# An antibody Fv against a ThiS family protein

The target is a ThiS family protein from Halobellus limi. The binding site spans helical stretches, their neighboring loops and the C-terminal tail.

Target sequence: MDVTVYGPLRSATGGKRVSVDFEGGTVRDAVDAVVAAYPRAEGHLFGDDGRLASSVRLAVDGTAAEPDDPCPADASLSIHPAMRGG

Starting Fv: VH: EVQLQESGPGLAKPSQTLSLTCSVTGSSITRIHLNWIRKFPGNKLEYMGYISARGYTYYNPSLKSQISITRDTSKNHYYLQLNSVTTEDTATYYCARDKKGTYVLDVWGTGTTVTVSS VL: DIVLTQSPASLPVSLGQRATISCRASKSDDDDGADDYHWYQQKPGQPPKPLIYLVSNLASGVPARFSGSGSGTDFTLNIHPVEEEDAATYYCQHYWAQLITFGGGTKLEIK

The predicted pose of the binder on its target:
Amino acid sequence: MDVTVYGPLRSATGGKRVSVDFEGGTVRDAVDAVVAAYPRAEGHLFGDDGRLASSVRLAVDGTAAEPDDPCPADASLSIHPAMRGG
Amino acid sequence: EVQLQESGPGLAKPSQTLSLTCSVTGSSITRIHLNWIRKFPGNKLEYMGYISARGYTYYNPSLKSQISITRDTSKNHYYLQLNSVTTEDTATYYCARDKKGTYVLDVWGTGTTVTVSS
Amino acid sequence: DIVLTQSPASLPVSLGQRATISCRASKSDDDDGADDYHWYQQKPGQPPKPLIYLVSNLASGVPARFSGSGSGTDFTLNIHPVEEEDAATYYCQHYWAQLITFGGGTKLEIK
């Protein structure tokens, strides 16, 4: 699965565009696959409660998506993280 | 307040597996991103790797064939294993929490010194 | 792979003077908008403690006589005025693509 990341998330992935192994599922499952490949991305995406932060914006194949939406294995995922915390 | 404390054997022989523990108080380790760092004689620091709050690991490529980082959430402990050690692995070993969003290592343990010698 | 070169390795300084410590990266990541450089102080028998995070931000409890600056490949820690308690080893750190890299350290000594 091709993933495009924005803002400070690029420091965690080491680039704007990355590829991760993903077998399909929900958008949440796809985000979990990104964190499995790039564990430091977790701090930009999830709150202390273990939930995806409400400020994170997701798109699947260019269309805005919610965490429970379906995400095919060969989709393109875009992730706009919460702003860098201080 | 989060506190970290390393413990280990103090002494190891070449070719052995080194096993270290990081004990955590003041928070559940399910909320912590934990890093292992070592300081060699001569004061050089080397980043070893980490385990995320969800249990995902990353290892420094220089150590990838030797290192394993695990945890036990019921004991609130982290574990470092380093296989096939040599005298070059003589160091003070630290566990350290990174601060969310910045990845600064804001809380460190006191360190445990391991000497690898025949 | 990024390499951090600190200079000088040893820095003798008189009380009340300025200490300047350099950290140079082997390559830049400026175009990605990441300034993931930190500074640590380590005194004998103690673990490292954060001084500066994200180039120029003071960590909690760090006195204002510490400052950080830099961009691209060149980063600087300044201490002015130097006090006796500043005798320590100082490390720069870089973070990128999951890897943390440390500089070789600078030992500050009061002469």
């Amino acid at each position: 699965m091709d993933v495009t990341v924005y803002g400070p998330l690029r420091s965690a992935t080491g680039g704007k565009r990355v590829s991760v192994d993903f077998e399909g599922g929900t958008v949440r499952d796809a985000v979990d696959a990104v964190v499995a490949a790039y564990p430091r991305a977790e701090g930009h995406l999830f709150g202390d409660d273990g939930r995806l932060a409400s400020s994170v914006r997701l798109a699947v194949d260019g269309t805005a998506a919610e965490p429970d939406d379906p995400c095919p294995a060969d989709a393109s995922l875009s992730i706009h993280p919460a702003m860098r915390g201080g | 307040e989060v506190q970290l404390q390393e413990s280990g054997p103090g002494l190891a022989k070449p070719s052995q597996t080194l096993s270290l523990t990081c004990s955590v108080t003041g928070s559940s380790i399910t909320r912590i991103h934990l890093n292992w760092i070592r300081k060699f004689p001569g004061n050089k620091l080397e980043y070893m790797g980490y385990i995320s709050a969800r249990g995902y690991t990353y290892y420094n490529p220089s150590l990838k064939s030797q290192i394993s980082i695990t945890r036990d959430t019921s004991k609130n402990h982290y574990y470092l294993q380093l296989n096939s050690v040599t005298t070059e692995d003589t160091a003070t070993y630290y566990c350290a929490r990174d601060k969310k969003g910045t990845y600064v290592l804001d809380v460190w343990g006191t360190g445990t010194t391991v000497t690898v010698s025949s | 792979d990024i390499v951090l070169t600190q200079s000088p390795a040893s820095l003798p300084v008189s009380l009340g003077q300025r200490a300047t410590i350099s950290c140079r990266a082997s390559k830049s990541d400026d175009d990605d908008g990441a300034d993931d450089y930190h500074w640590y102080q380590q005194k004998p028998g103690q673990p490292p403690k954060p001084l500066i995070y994200l180039v120029s931000n003071l960590a909690s409890g760090v006195p204002a006589r510490f400052s950080g600056s830099g961009s691209g490949t060149d980063f600087t820690l300044n201490i002015h005025p130097v006090e006796e308690e500043d005798a320590a080893t100082y490390y720069c750190q870089h973070y990128w693509a999951q890897l943390i890299t440390f500089g070789g350290g600078t030992k500050l000594e009061i002469k």

None of these binders has been made or assayed, so structures and outcomes alike are computed.

Numbering runs sequentially along each chain and follows no antibody scheme. Binder residues carry the prefix VH or VL, and residues without a prefix belong to the target. Each design is built from, and compared with, the incumbent, the best design so far.

## CDR-H3 and the VL surface

Problem: Do VH R31→K and VH G101→R make this Fv a better predicted binder?

Solution: Yes, they do, and this design becomes the incumbent. VH G101 only grazes target H44 and R84, whereas arginine lies against both and hydrogen-bonds to the backbone of G43 and M83. VH position 31 has no steady contact before or after. The added reach at VH 101 is the likelier cause, though the mutations are not tested apart.

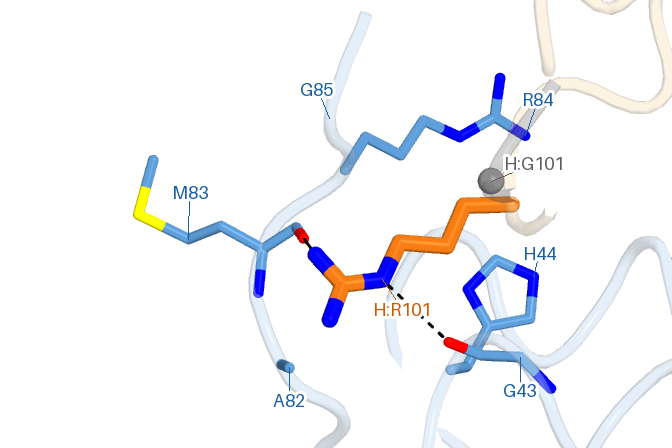
VH G101→R near target G43, H44, M83 and R84, with the old side chain gray, the new one orange and target residues blue. Here and below, any dashes link polar atoms that lie close in one sampled model; the description keeps to bonds found in a majority of the models.

Problem: State how VL D30→Y and VL Y53→R alter the modelled interaction.

Solution: It is greatly diminished, and the incumbent stays. Neither original residue holds a steady contact, and the mutant cannot be placed on the target with confidence, so contacts do not explain the loss.

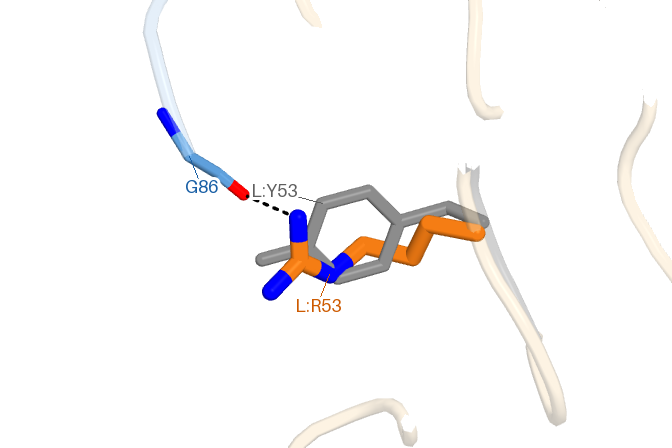
VL Y53→R near target G86.

Problem: Are VH D98→E and VH T102→N bad news for predicted binding?

Solution: No, neither good nor bad, so the incumbent remains. The longer acid at VH 98 keeps the salt bridge to target R40 and also rests against it, while asparagine gives up a faint contact with G85. Either acid appears able to pair with R40.

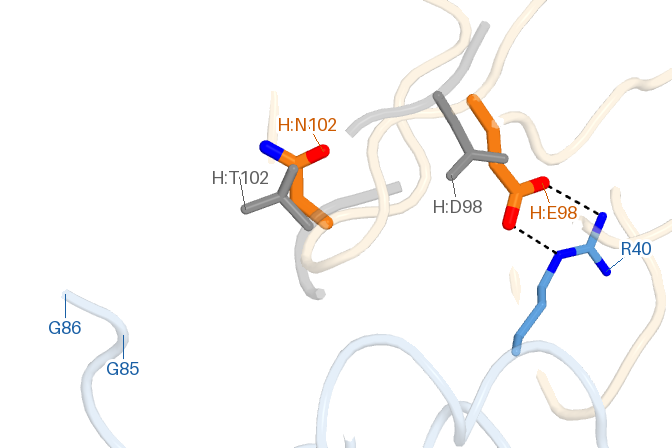
VH D98→E and VH T102→N with target R40, G85 and G86.

Problem: Is the VL Y95→S variant worth pursuing for binding?

Solution: Not for binding, which is predicted to be about unchanged, and it is set aside. Serine loses the ring's packing against target S11, A12 and R40. Elsewhere, VL D30 gains a salt bridge to R10 and VH R54 loses one to E42. Despite its contacts, the ring seems dispensable here.

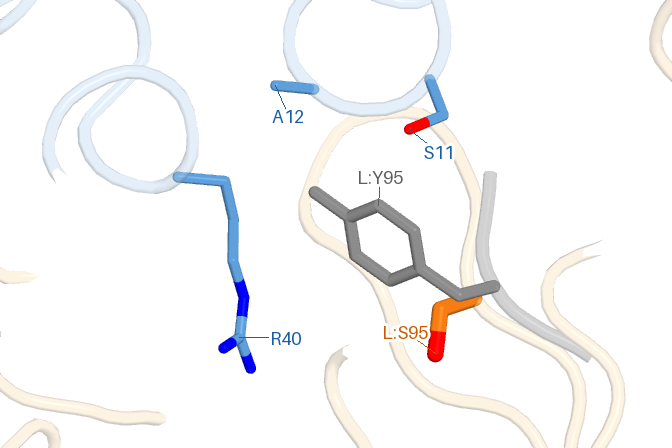
VL Y95→S with target S11, A12 and R40.

Problem: Assess whether VL A34→P damages binding to the target.

Solution: It doesn't; computed binding is stable, and the incumbent stands. Alanine and proline both merely brush target S11, which suggests that little depends on this side chain.

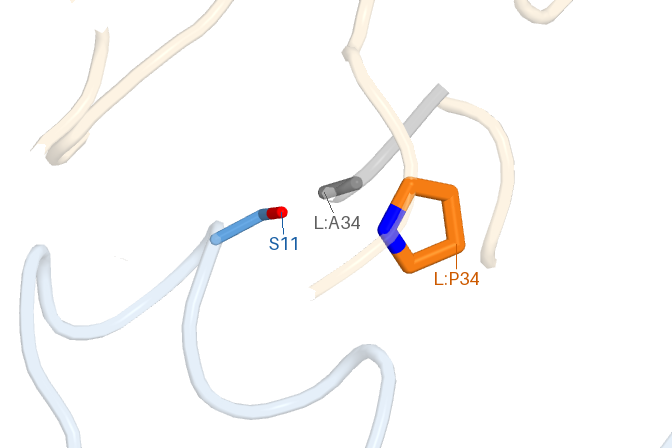
VL A34→P beside target S11.

## Around the target's D48 loop and helices

Problem: Do VH K100→R and VL D32→E make the Fv a better predicted binder?

Solution: Yes, they do, and both are carried forward. Arginine keeps lysine's packing against target G43 and its salt bridge to D48. Glutamate retains the salt bridge to R10 and also reaches K16, plausibly through its extra length. VL D30 pairs with R10 too, and the VH R54 backbone hydrogen-bonds to E42. Neither mutation can be credited alone.

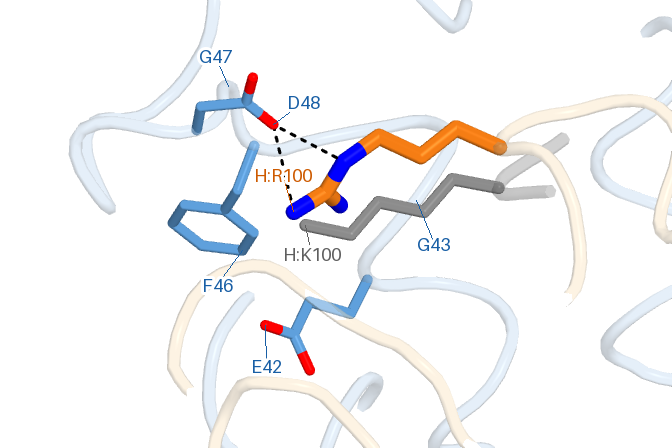
VH K100→R with target G43, F46 and D48.

Problem: State how VH A53→S and VH R100→K alter the predicted interaction.

Solution: They leave it essentially unaltered and are not kept. Serine turns a glancing contact with target E42 into a hydrogen bond, but VH S52 and VH R54 lose theirs to E42, and VH Y50 loses its bond to the R40 backbone. These shifts may cancel. Lysine preserves the G43 and D48 contacts.

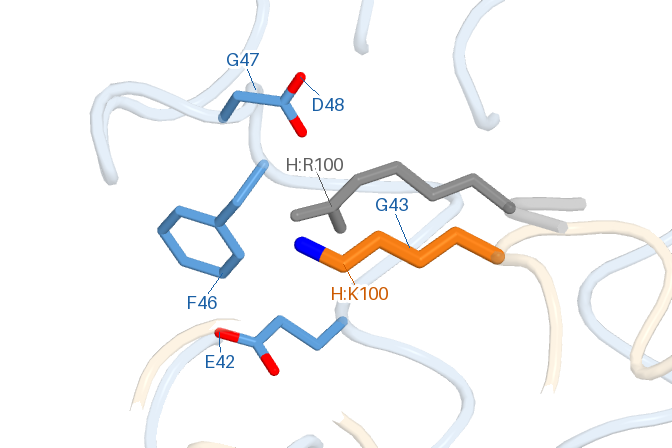
VH R100→K with target E42, G43 and D48.

Problem: Are VH R100→K and VL D36→P bad news for modelled binding?

Solution: Yes, they are, and the incumbent holds. Lysine again keeps the G43 and D48 contacts, but proline cannot replace aspartate's hydrogen bond to target S11. Contacts with E42, H44 and A12 also lapse elsewhere. Since lysine is tolerated in the previous design, proline is the likelier culprit.

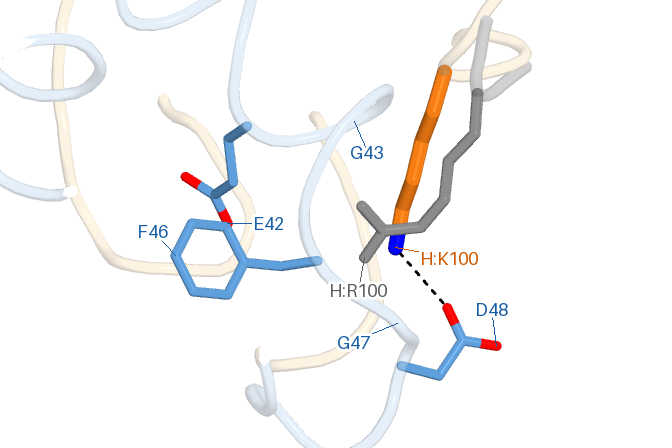
VH R100→K beside target G43, G47 and D48.

Problem: Is the VH Y58→D variant worth pursuing for binding?

Solution: Yes, it is predicted to bind better and becomes the incumbent. Tyrosine has no steady contact and aspartate only skims target P39, so direct contacts explain little. The benefit may come from resettling: the VH A53 backbone bonds to E42, VH R100 bonds to the F46 backbone, and VL I100 meets R40, although other contacts with R40, E42 and G43 disappear.

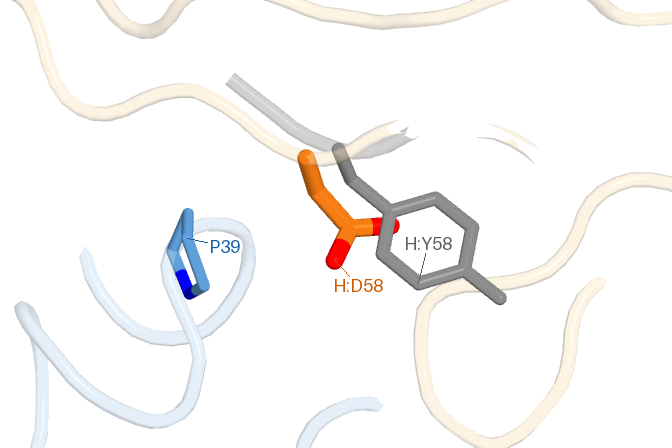
VH Y58→D beside target P39.

Problem: Assess whether VH R100→K and VH R101→Q damage binding.

Solution: They don't; predicted binding is stable, and the incumbent keeps its arginines. Lysine loses hydrogen bonds to the backbone of target F46 and G47 but still pairs with D48. Glutamine still lies against H44 and R84, bonding to the backbone of G85 in place of M83. Positive charge at VH 101 therefore seems unnecessary.

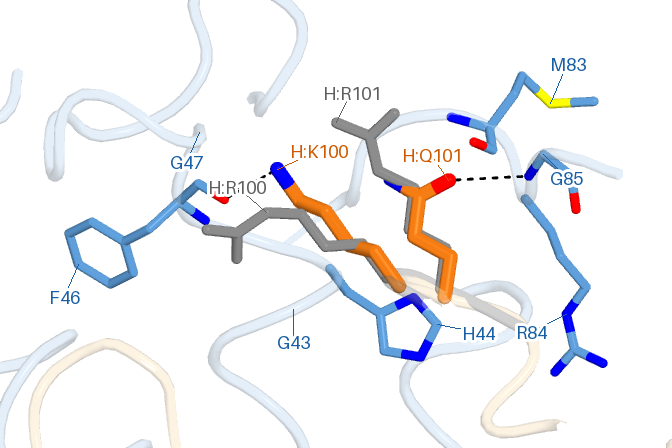
VH R100→K and VH R101→Q with target H44, F46, M83, R84 and G85.

## The VH loops along target P39 to H44

Problem: Does VH H33→L make the Fv a better predicted binder?

Solution: Yes, it does, and leucine is retained. Histidine presses against target E42, whereas leucine sits lightly by E42 and G43. Packing appears elsewhere against D48, V35 and G43, while VH R100 loses its D48 salt bridge and VH R101 its H44 packing. A nonpolar side chain may let the surrounding loops seat better.

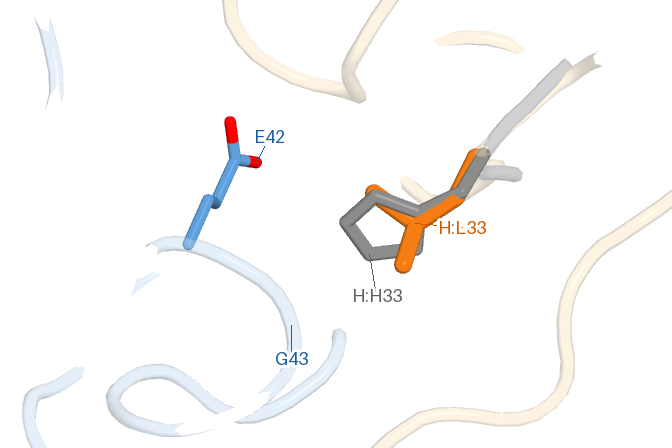
VH H33→L with target E42 and G43.

Problem: State how VH Y50→I and VH Y103→D alter the computed interaction.

Solution: It is enhanced, giving a new incumbent. Isoleucine stays against target R40 but releases P39. Aspartate gives up tyrosine's contacts with R40 and G43, while staying against H44 and hydrogen-bonding to it. Nearby, VH Y47 packs against R40, VH D58 meets P39 and VH Y56 bonds to target D32, though some contacts with V35, R84 and R40 fade. Smaller residues may allow a closer fit, but their separate effects are unknown.

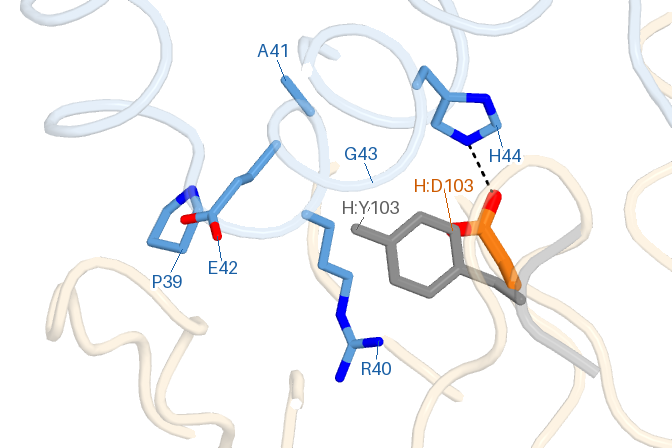
VH Y103→D with target R40, G43 and H44.

Problem: Are VH L33→K and VH S52→W bad news for predicted binding?

Solution: Yes, very bad news, and both are discarded. In the incumbent, leucine rests against target G43 and serine hydrogen-bonds to E42. The mutant has no reliable modelled placement, so crowding by tryptophan and a poorly accommodated charge are only possibilities.

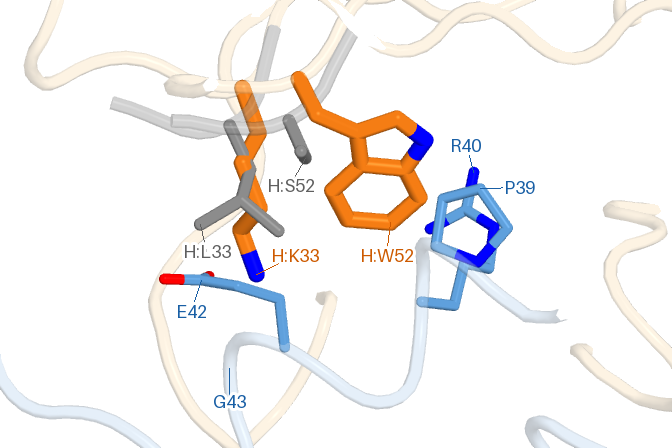
VH L33→K and VH S52→W with target P39, R40, E42 and G43.

Problem: Is VH L33→K alone worth pursuing for binding?

Solution: No, it is predicted to bind worse, and leucine stays. Packing against target G43 gives way to faint contacts with P39, R40, E42 and G43, with no salt bridge to E42. VH R101 also loses its backbone bond to G43. Lysine's charge may be unwelcome so near R40. The milder loss here suggests that tryptophan adds harm in the previous design.

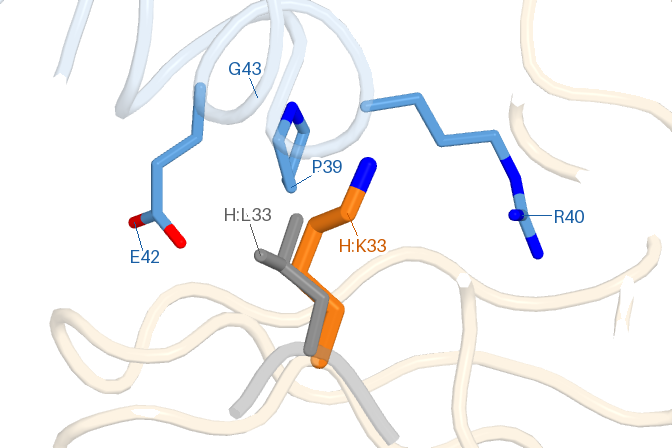
VH L33→K with target P39, R40, E42 and G43.

Problem: Assess whether VH I50→P and VH R100→S damage binding.

Solution: They do; modelled binding suffers, and the incumbent remains. Serine scarcely reaches target G43 and D48, losing arginine's packing and its bond to the F46 backbone. Proline still meets R40, but VH Y47 lets go of that residue, even as VH L33 and VH D103 engage it. Lost reach, a disturbed backbone or both could be responsible.

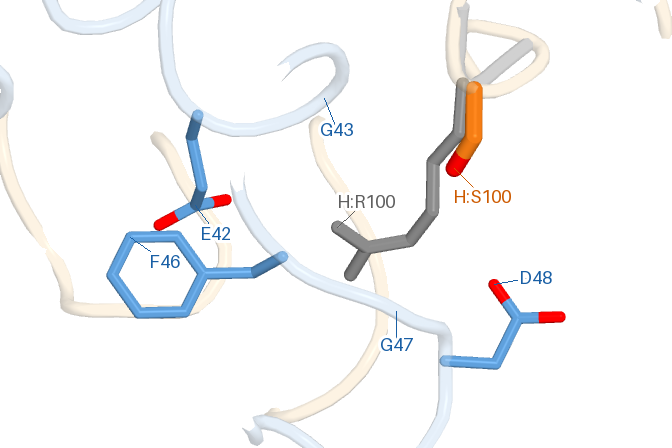
VH R100→S with target G43, F46, G47 and D48.

Problem: Do VH R54→F and VH R101→F make the Fv a better predicted binder?

Solution: No, it is about the same, and neither is adopted. VH F54 loses the salt bridge to target D32, keeps the E42 and F46 contacts and adds G50. VH F101 keeps the backbone bond to G43, adds one to G85 and spreads over target G43, H44, A53, A82 and G86. VH Y56 also loses its bond to D32, so new packing may only offset lost polar contacts.

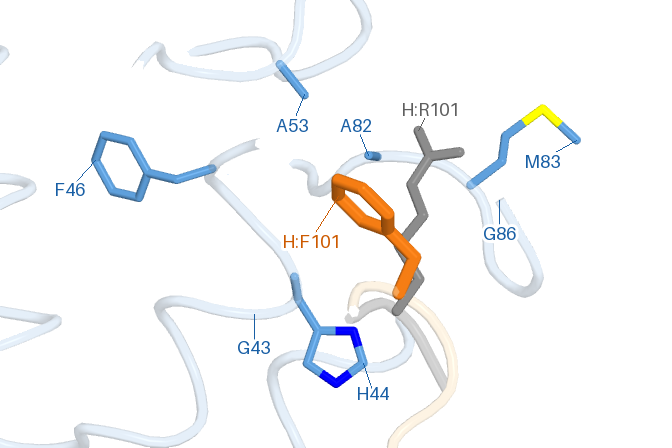
VH R101→F with target G43, H44, A53, A82 and G86.

## The whole interface

The best design is the incumbent formed by VH Y50→I and VH Y103→D, and it is predicted to bind far better than the start. It also carries VH R31→K, VH H33→L, VH Y58→D, VH K100→R, VH G101→R and VL D32→E.

Final Fv: VH: EVQLQESGPGLAKPSQTLSLTCSVTGSSITKILLNWIRKFPGNKLEYMGIISARGYTDYNPSLKSQISITRDTSKNHYYLQLNSVTTEDTATYYCARDKRRTDVLDVWGTGTTVTVSS VL: DIVLTQSPASLPVSLGQRATISCRASKSDDDEGADDYHWYQQKPGQPPKPLIYLVSNLASGVPARFSGSGSGTDFTLNIHPVEEEDAATYYCQHYWAQLITFGGGTKLEIK

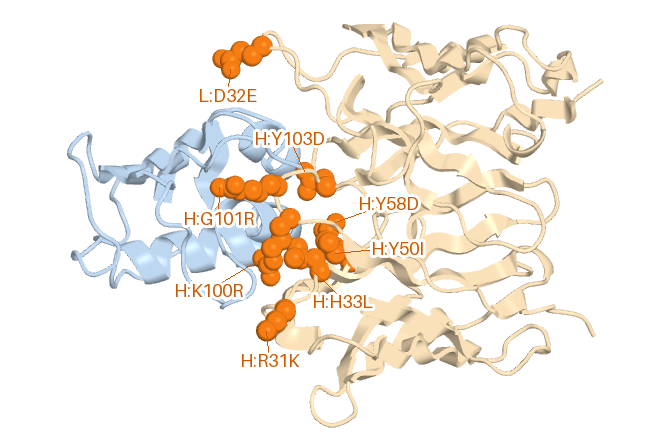
The final complex, with the target pale blue, the binder pale orange and side chains that differ from the start as orange spheres.

The predictions favor a binder that surrounds target R40 with an acid at VH 98, hydrogen bonds from VH N35 and VH Y47, and packing from VH I50 and CDR-L3. Beside E42 and G43, they favor nonpolar leucine at VH 33 and small, polar serine at VH 52. Aspartate suits VH 58 near P39 and, together with VH I50, suits VH 103 against H44.

Long side chains are favored at VH 100 and VH 101. Arginine or lysine serves the former near D48, while the latter appears not to need a charge. Acids at VL 30, VL 32 and VL 36 complement R10, S11 and R84.

The predictions argue against lysine at VH 33, especially alongside tryptophan at VH 52. They also disfavor VL D30→Y with VL Y53→R, VL D36→P with VH R100→K, and VH I50→P with VH R100→S, each judged only as a pair. Extra contacts alone do not ensure better predicted binding, because others often give way.